# Substitutions in a minibinder against a DUF6794 domain-containing protein

Target, from the DUF6794 domain-containing protein of Monoglobus pectinilyticus: MNLYSEIENIFPTLESLFSEKDLLKFKNTRIIDLYRYHFGLGTWIRNNLIYPKDSVLCDLFIENGIEQPDDMSSFIIKLFHYYVWNKI

Starting minibinder, 94 residues: NKESKEEDEEEKKEALYFYQRSQKIQELLLDYLKYQLEKRKNKKGKKKKKEKEAAEMTIELLKYFIKQASKRGNKKMEKALKDLLKEYEEFVKQ

Modelled complex:
Amino acid sequence: MNLYSEIENIFPTLESLFSEKDLLKFKNTRIIDLYRYHFGLGTWIRNNLIYPKDSVLCDLFIENGIEQPDDMSSFIIKLFHYYVWNKI
Amino acid sequence: NKESKEEDEEEKKEALYFYQRSQKIQELLLDYLKYQLEKRKNKKGKKKKKEKEAAEMTIELLKYFIKQASKRGNKKMEKALKDLLKEYEEFVKQ
């Protein structure tokens, strides 16, 4: 099981959390400003995808040398931003 | 002062830890962009045009990352990013 493909599989779910207006705002957010999503989108990601017991995604991050949940959600947000940026 | 130097050594150990952690995240980001390029090369037909457009946008992102690596003096990462930039540029030209 591959970390990148598992992250990519959650993008439709993440996309569904946004209205069209909010997704456009997210797309237009500068990379340096993505930390602003730490407590909204980032909290959702940690609570639903990282902290649950026996999370496969969390295990894959640890196998790849990322052990902090804040870094896990930050990485996912960056990849999701890249996905949204390239899609639209 | 010996106590000041001992505190400096502890701060260097902490900075090294965070540097190594930050470098791992950047290595993973670089590896993801390599993974994405291989997926883009495998697209066919009409989707190939969209993949080239996305690759052109990624070229601008890579130039930004190269500038940041250069500012931090991270020559290893700078070289790796420049090598990947060349691969993206070749893909767009095809």

The target site is mostly helical. Binder helix 1 runs from target Gly65, Ile66 and Asp71, across Phe75, Lys78 and Leu79, to Tyr4, Glu8 and Tyr82. Binder helix 2 meets target Ile31, Tyr82, Trp85 and Asn86.

All structures and effects on binding here are computed estimates, not measurements. Each mutant is made from and compared with the reference, the best design so far, which is initially the starting minibinder.

## Lys39Thr

Binder Lys39, on helix 1, forms a salt bridge with target Glu8. With Lys39Thr, predicted binding is far down against the reference.

Thr39 has no stable partner, and binder Tyr35 and Gln36 lose hold of target Glu8 and Tyr82, respectively. Threonine suits helices poorly, and disturbing its neighbours may matter more than losing the salt bridge.

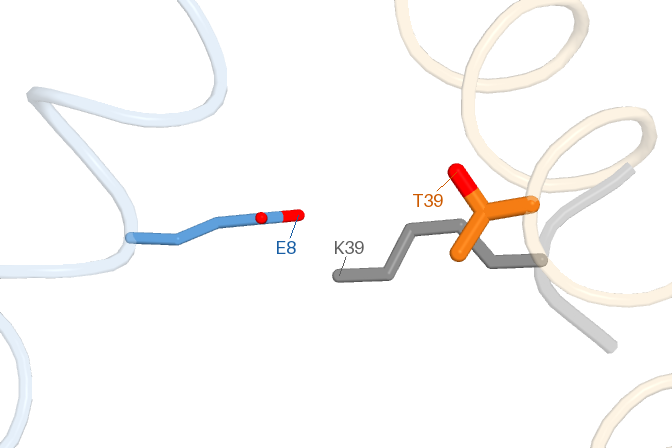
Lys39Thr beside target Glu8, with the old side chain gray, the new one orange and the target blue. Here and below, any dashes link polar atoms that lie close in one sampled model; the text goes by what most predictions agree on, which may be fewer bonds.

## Leu29Glu

Binder Leu29, on helix 1, rests against target Phe75 and Lys78. If it becomes glutamate, the complex is expected to form less readily.

Glu29 still touches Phe75 and makes a salt bridge with Lys78, while binder Leu61 leaves target Trp85. The ion pair probably does not repay the cost of placing a carboxylate against a hydrophobic surface.

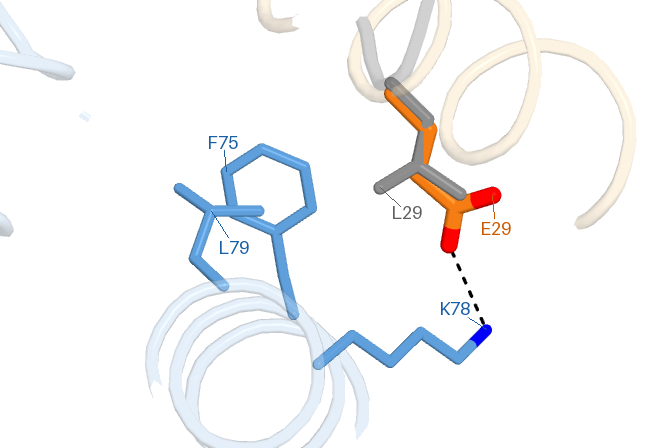
Leu29Glu with target Phe75, Lys78 and Leu79.

## Tyr32Phe

Binder Tyr32, on helix 1, sits among target Tyr4, Glu8, Leu79 and Tyr82 and hydrogen-bonds to Glu8. The Tyr32Phe mutant is predicted to bind far less avidly than the reference.

The ring keeps its other partners but loses Glu8, and binder Tyr35 also stops packing against that glutamate. Only the hydroxyl has been removed, which suggests that its hydrogen bond is important.

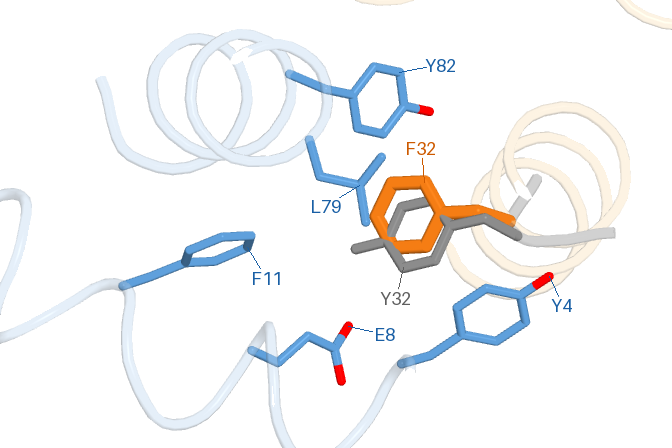
Tyr32Phe among target Tyr4, Glu8, Leu79 and Tyr82.

## Tyr32His

Histidine replaces the same binder tyrosine, the hydrogen-bond partner of target Glu8, with a smaller, polar ring. What happens to modelled binding is that it drops steeply.

The binder cannot be placed reliably, so there are no contacts to interpret. Histidine may be too short to fill the pocket and reach Glu8.

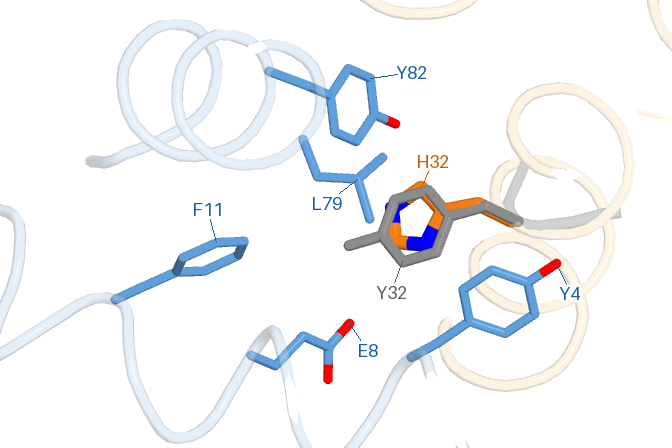
Tyr32His among target Tyr4, Glu8, Leu79 and Tyr82.

## Tyr35Asp

Binder Tyr35, on helix 1, lies against target Tyr4 and Glu8 and hydrogen-bonds to the latter. The predicted binding outlook for Tyr35Asp is negative.

Asp35 touches only Tyr4. The short acid offers less packing surface and probably repels Glu8.

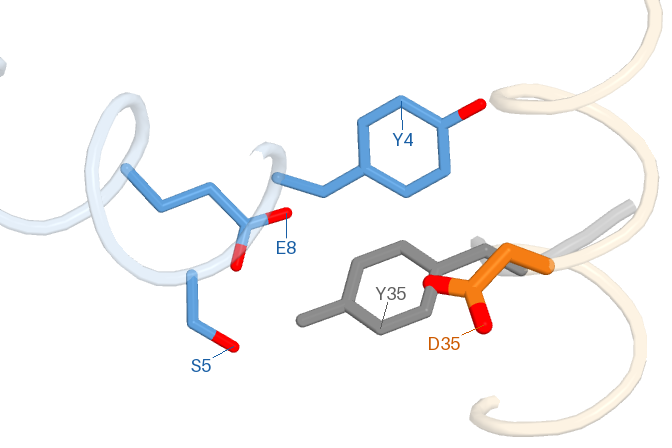
Tyr35Asp with target Tyr4, Ser5 and Glu8.

## Met57Arg

Binder Met57, on helix 2, leans on target Trp85. In computed binding, the Met57Arg mutant is improved.

Arg57 retains Trp85, packs against target Asn86 and hydrogen-bonds to its side chain and backbone, although binder Gln36 leaves target Tyr82. Arginine's aliphatic stem plausibly stands in for methionine while its tip adds polar contacts. This mutant becomes the reference, so Arg57 is carried forward.

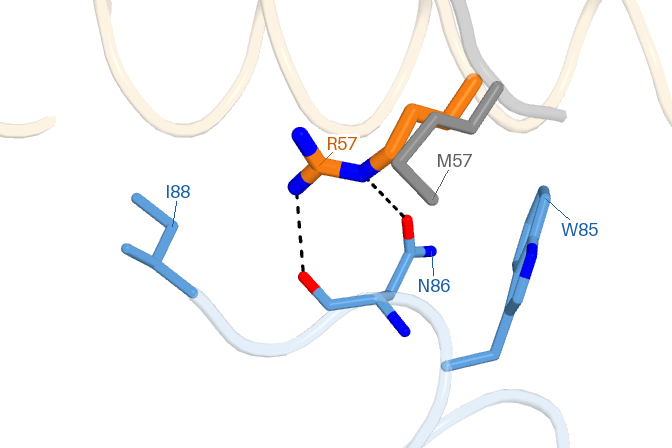
Met57Arg with target Trp85, Asn86 and Ile88.

## Tyr32Lys

Lysine removes the ring that binder Tyr32 sets among target Tyr4, Glu8, Leu79 and Tyr82. The substitution leaves predicted binding far below the reference.

No dependable binding mode emerges. Lysine could in principle pair with Glu8, but a flexible, charged chain presumably cannot replace the aromatic packing.

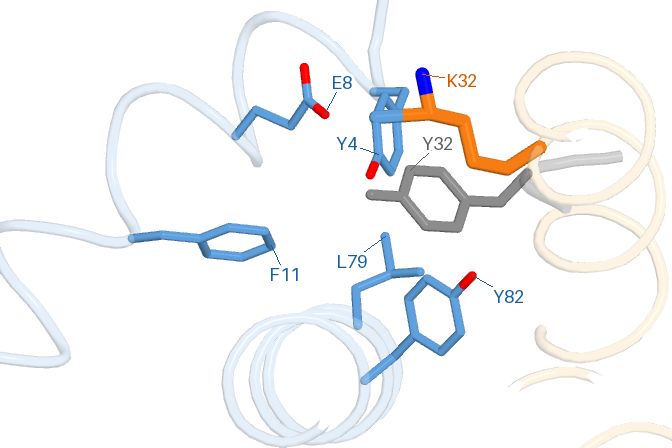
Tyr32Lys among target Tyr4, Glu8, Leu79 and Tyr82.

## Leu28Val

Binder Leu28, on helix 1, covers target Ile66 and Phe75. If it becomes valine, the complex is expected to form much less readily.

Val28 keeps both partners and adds packing and a backbone hydrogen bond with target Tyr4. However, binder Lys24, Leu29 and Phe65 lose target Ile66, Lys78 and Ile31, respectively. Branching at the beta carbon, next to the backbone, may change how the helix sits.

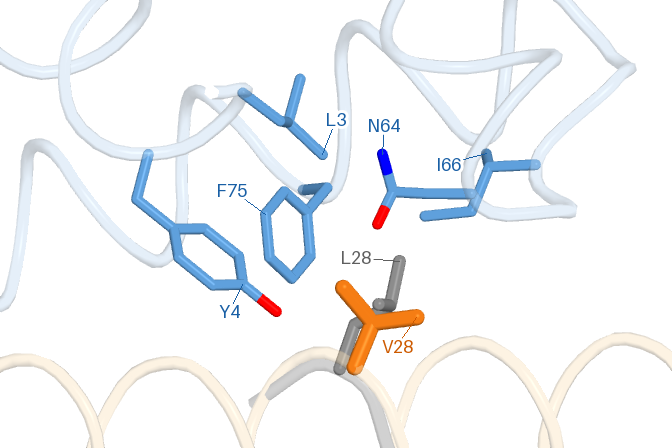
Leu28Val with target Tyr4, Ile66 and Phe75.

## Arg21Ala

Binder Arg21, on helix 1, touches target Gln68 and forms a salt bridge with target Asp71. The Arg21Ala mutant is predicted to bind much less avidly than the reference.

Ala21 makes no lasting contact. Binder Glu10 now pairs with target Arg30, and binder Tyr17 meets target Ile31 and Ile32. This shift suggests that the arginine helps hold the helix in position.

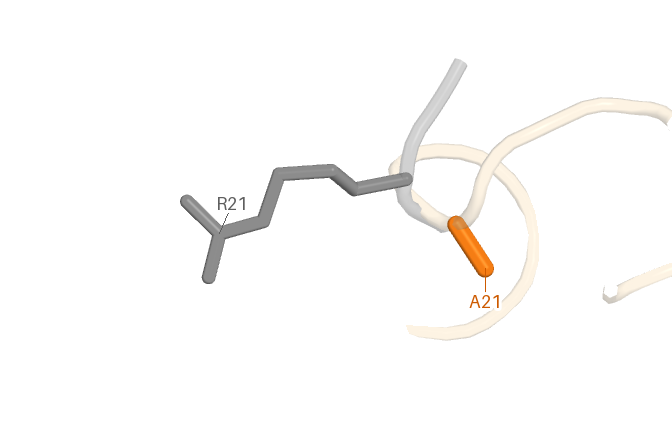
Arg21Ala, with the old binder laid onto the new pose and no target residue near enough to draw.

## Arg57Tyr

Binder Arg57 lies along target Trp85 and Asn86, hydrogen-bonding to the asparagine. With Arg57Tyr, modelled binding goes down sharply.

Tyr57 packs against target Tyr82 and Trp85 but gives up Asn86. Binder Gln36 regains target Tyr82 and binder Arg40 bonds to Asn86, while binder Phe65 loses target Ile31. The added packing apparently cannot replace arginine's polar contacts.

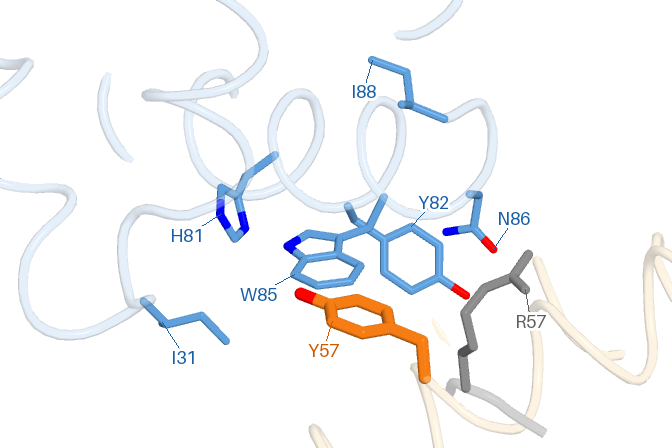
Arg57Tyr with target Ile31, Tyr82, Trp85 and Asn86.

## Leu28Lys

Lysine introduces a charge where binder Leu28 meets target Ile66 and Phe75. The predicted binding outlook is about neutral, and the reference stays.

Lys28 keeps Phe75 and hydrogen-bonds to target Asn64, while binder Ile25 takes over from binder Lys24 against Ile66. The unbranched stem probably does leucine's packing job, with the amine finding a polar partner.

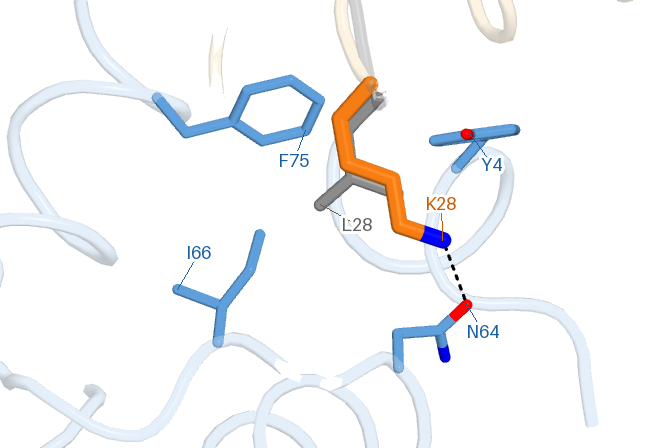
Leu28Lys with target Asn64, Ile66 and Phe75.

## Lys39Ile

Isoleucine removes the charge that pairs binder Lys39 with target Glu8. In computed binding, this mutant is essentially unchanged, and it is not carried forward.

Like threonine, Ile39 has no steady partner, but this time the neighbouring contacts survive. The salt bridge itself therefore seems dispensable.

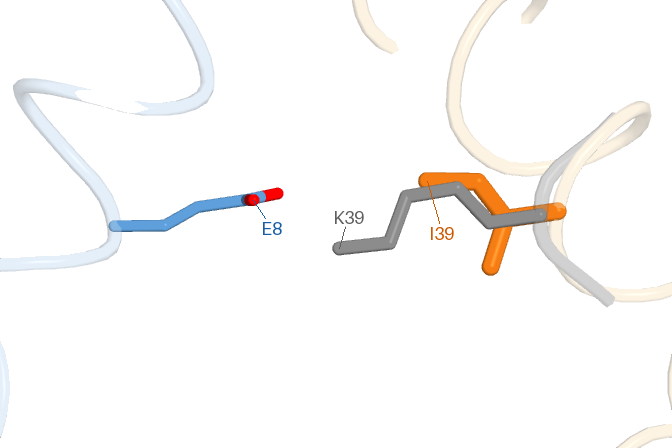
Lys39Ile beside target Glu8.

## Tyr32Phe with Arg57 present

Binder Tyr32 again loses the hydroxyl that bonds to target Glu8, now in the Arg57 background. Predicted binding is far down against the reference.

Phe32 keeps target Tyr4, Leu79 and Tyr82 but not Glu8. Binder Leu28 gains target Asn64 and binder Gln36 gains target Tyr82. Nothing is lost elsewhere, which strengthens the case for the hydroxyl.

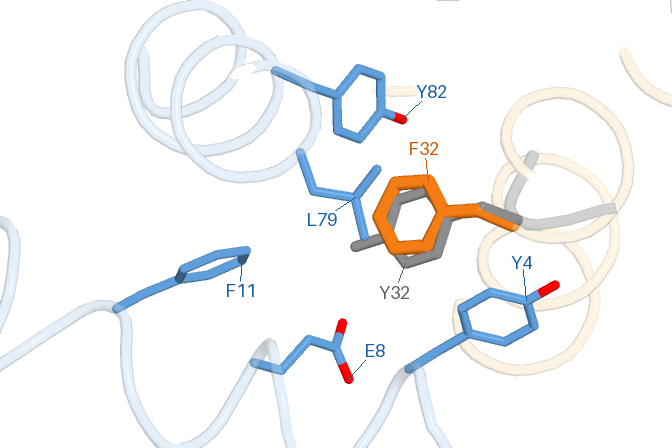
Tyr32Phe with target Tyr4, Glu8, Leu79 and Tyr82.

## Tyr32His with Arg57 present

In this reference too, binder Tyr32 spans target Tyr4, Glu8, Leu79 and Tyr82. If it becomes histidine, the complex is expected to form far less readily.

The binder's placement is again uncertain. The helix 2 contacts of Arg57 apparently cannot compensate for the smaller ring.

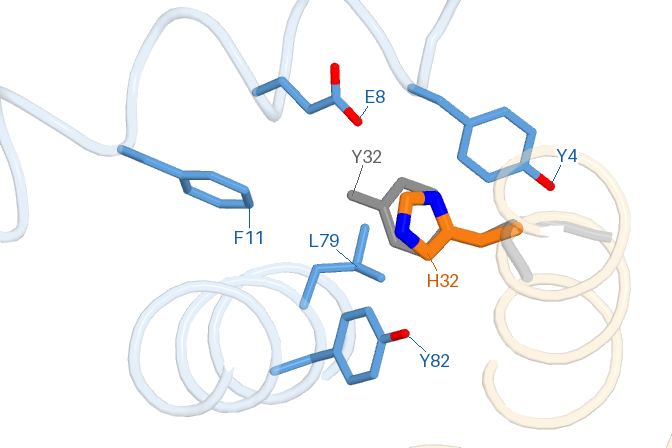
Tyr32His with target Tyr4, Glu8, Leu79 and Tyr82.

## Leu28Ile

Binder Leu28, against target Ile66 and Phe75, is exchanged for its isomer. The Leu28Ile mutant is predicted to bind far less avidly than the reference.

Ile28 keeps both partners and adds target Tyr4. Binder Glu11 and Ala15 reach target Phe39, with Ala15 also meeting target His38, but binder Lys24 and Tyr35 stop packing against target Ile66 and Glu8, respectively. Taken with valine and lysine, this points to beta branching as the likely problem.

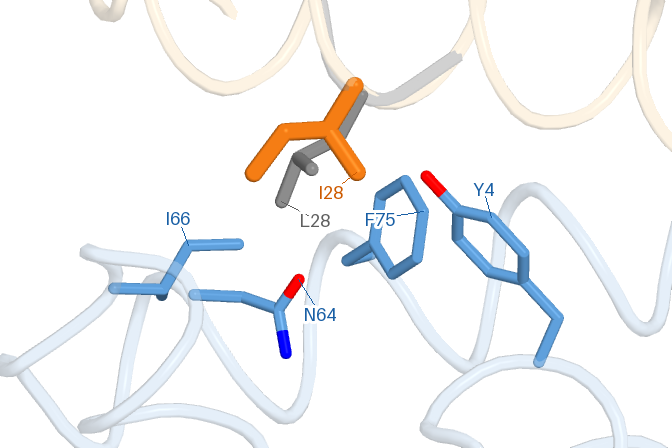
Leu28Ile with target Tyr4, Ile66 and Phe75.

## Tyr32Glu

Glutamate puts an acid where binder Tyr32 contacts target Tyr4, Glu8, Leu79 and Tyr82. Modelled binding falls a long way.

The resulting pose is too uncertain to read. Loss of the ring and repulsion from Glu8 are both plausible causes.

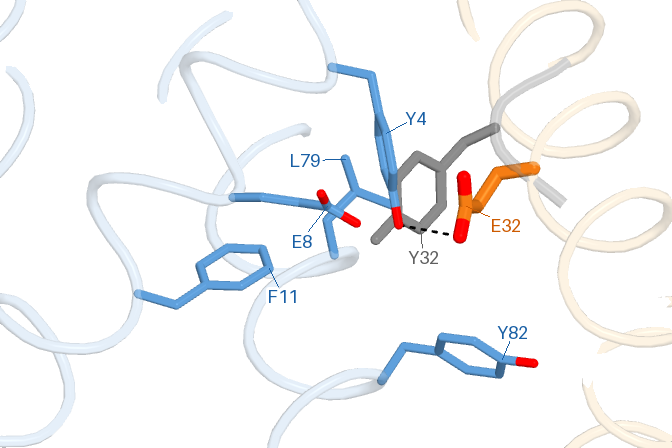
Tyr32Glu among target Tyr4, Glu8, Leu79 and Tyr82.

## Leu33Trp

Binder Leu33, on helix 1, touches target Tyr82. The predicted binding outlook for Leu33Trp is negative.

Trp33 has the same partner. Binder Ile25 gains target Phe75 and binder Leu61 gains target Ile31, while binder Tyr35 stops packing against target Glu8. These mixed changes do not clearly explain the decline.

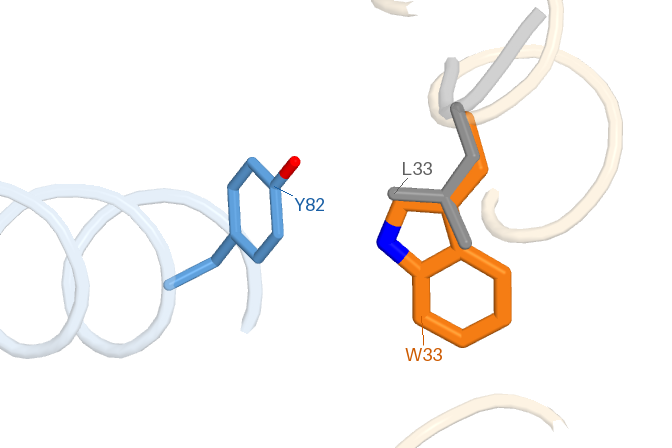
Leu33Trp beside target Tyr82.

## Lys24Tyr

Binder Lys24, on helix 1, lies against the target loop at Gly65 and Ile66. In computed binding, the Lys24Tyr mutant is severely impaired.

Tyr24 finds no stable partner, and binder Leu29 and Tyr35 lose packing with target Lys78 and Glu8, respectively. Binder Leu28 gains a backbone hydrogen bond with target Tyr4, and binder Ala54 settles against target Asn86. The rigid ring may fit poorly beside the loop and displace the binder.

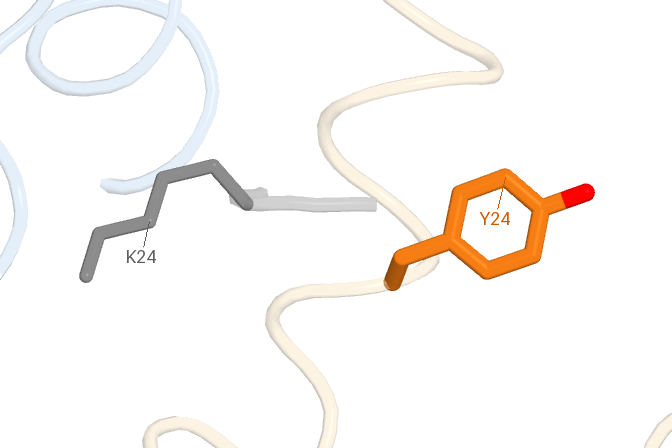
Lys24Tyr, with the old binder laid onto the new pose and no target residue near enough to draw.

## Ala54Gln

Binder Ala54, on helix 2, only grazes target Asn86. With Ala54Gln, predicted binding is up against the reference.

Gln54 packs against target Asn86 and Ile88 and makes backbone-involving hydrogen bonds with Asn86. Binder Arg57 shifts its bond from the backbone of Asn86 to that of target Trp85, while binder Leu29 loses target Phe75 and Lys78. The longer, polar side chain probably grips the target's C-terminal end well enough to outweigh that loss. This mutant becomes the reference.

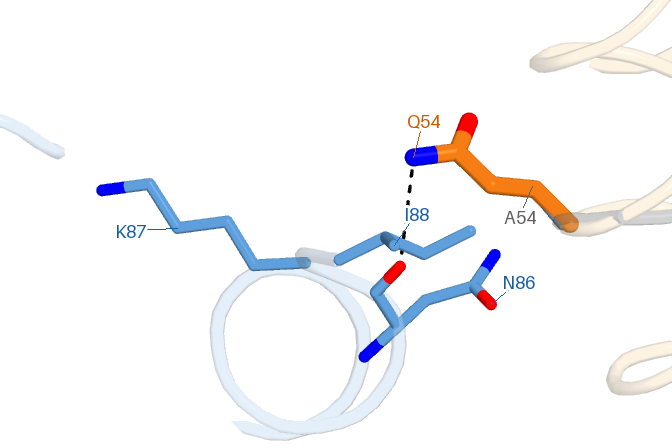
Ala54Gln with target Asn86, Lys87 and Ile88.

## Met57Arg and Ala54Gln together

The best design carries Met57Arg and Ala54Gln. It is predicted to bind far better than the starting minibinder, and its interface is modelled with confidence.

Final sequence: NKESKEEDEEEKKEALYFYQRSQKIQELLLDYLKYQLEKRKNKKGKKKKKEKEQAERTIELLKYFIKQASKRGNKKMEKALKDLLKEYEEFVKQ

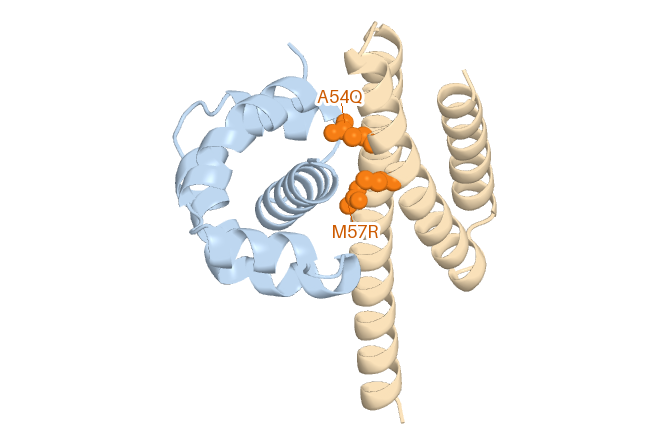
The final complex, with the target pale blue, the binder pale orange and the substituted side chains, Gln54 and Arg57, as orange spheres.

## What this target wants from a binder

The predictions favor tyrosine at binder position 32, with its ring among target Tyr4, Leu79 and Tyr82 and its hydroxyl on target Glu8. Phenylalanine, histidine, lysine and glutamate all carry a large predicted cost. Elsewhere on helix 1, they favor Arg21 opposite target Asp71, Lys24 beside the target loop, leucines at 29 and 33, and Tyr35 against target Tyr4 and Glu8. Position 28 accepts leucine or lysine over target Phe75, and position 39 accepts lysine or isoleucine.

The predicted gains lie on helix 2, where the long, hydrogen-bonding side chains of Gln54 and Arg57 engage target Trp85, Asn86 and Ile88.

On the binder, the predictions argue against acids at 29, 32 and 35, beta branching at 28, alanine at 21, threonine at 39, and the bulky aromatics tried at 24, 33 and 57. They favor designs that extend polar contacts at the target's C-terminal end while keeping helix 1 seated.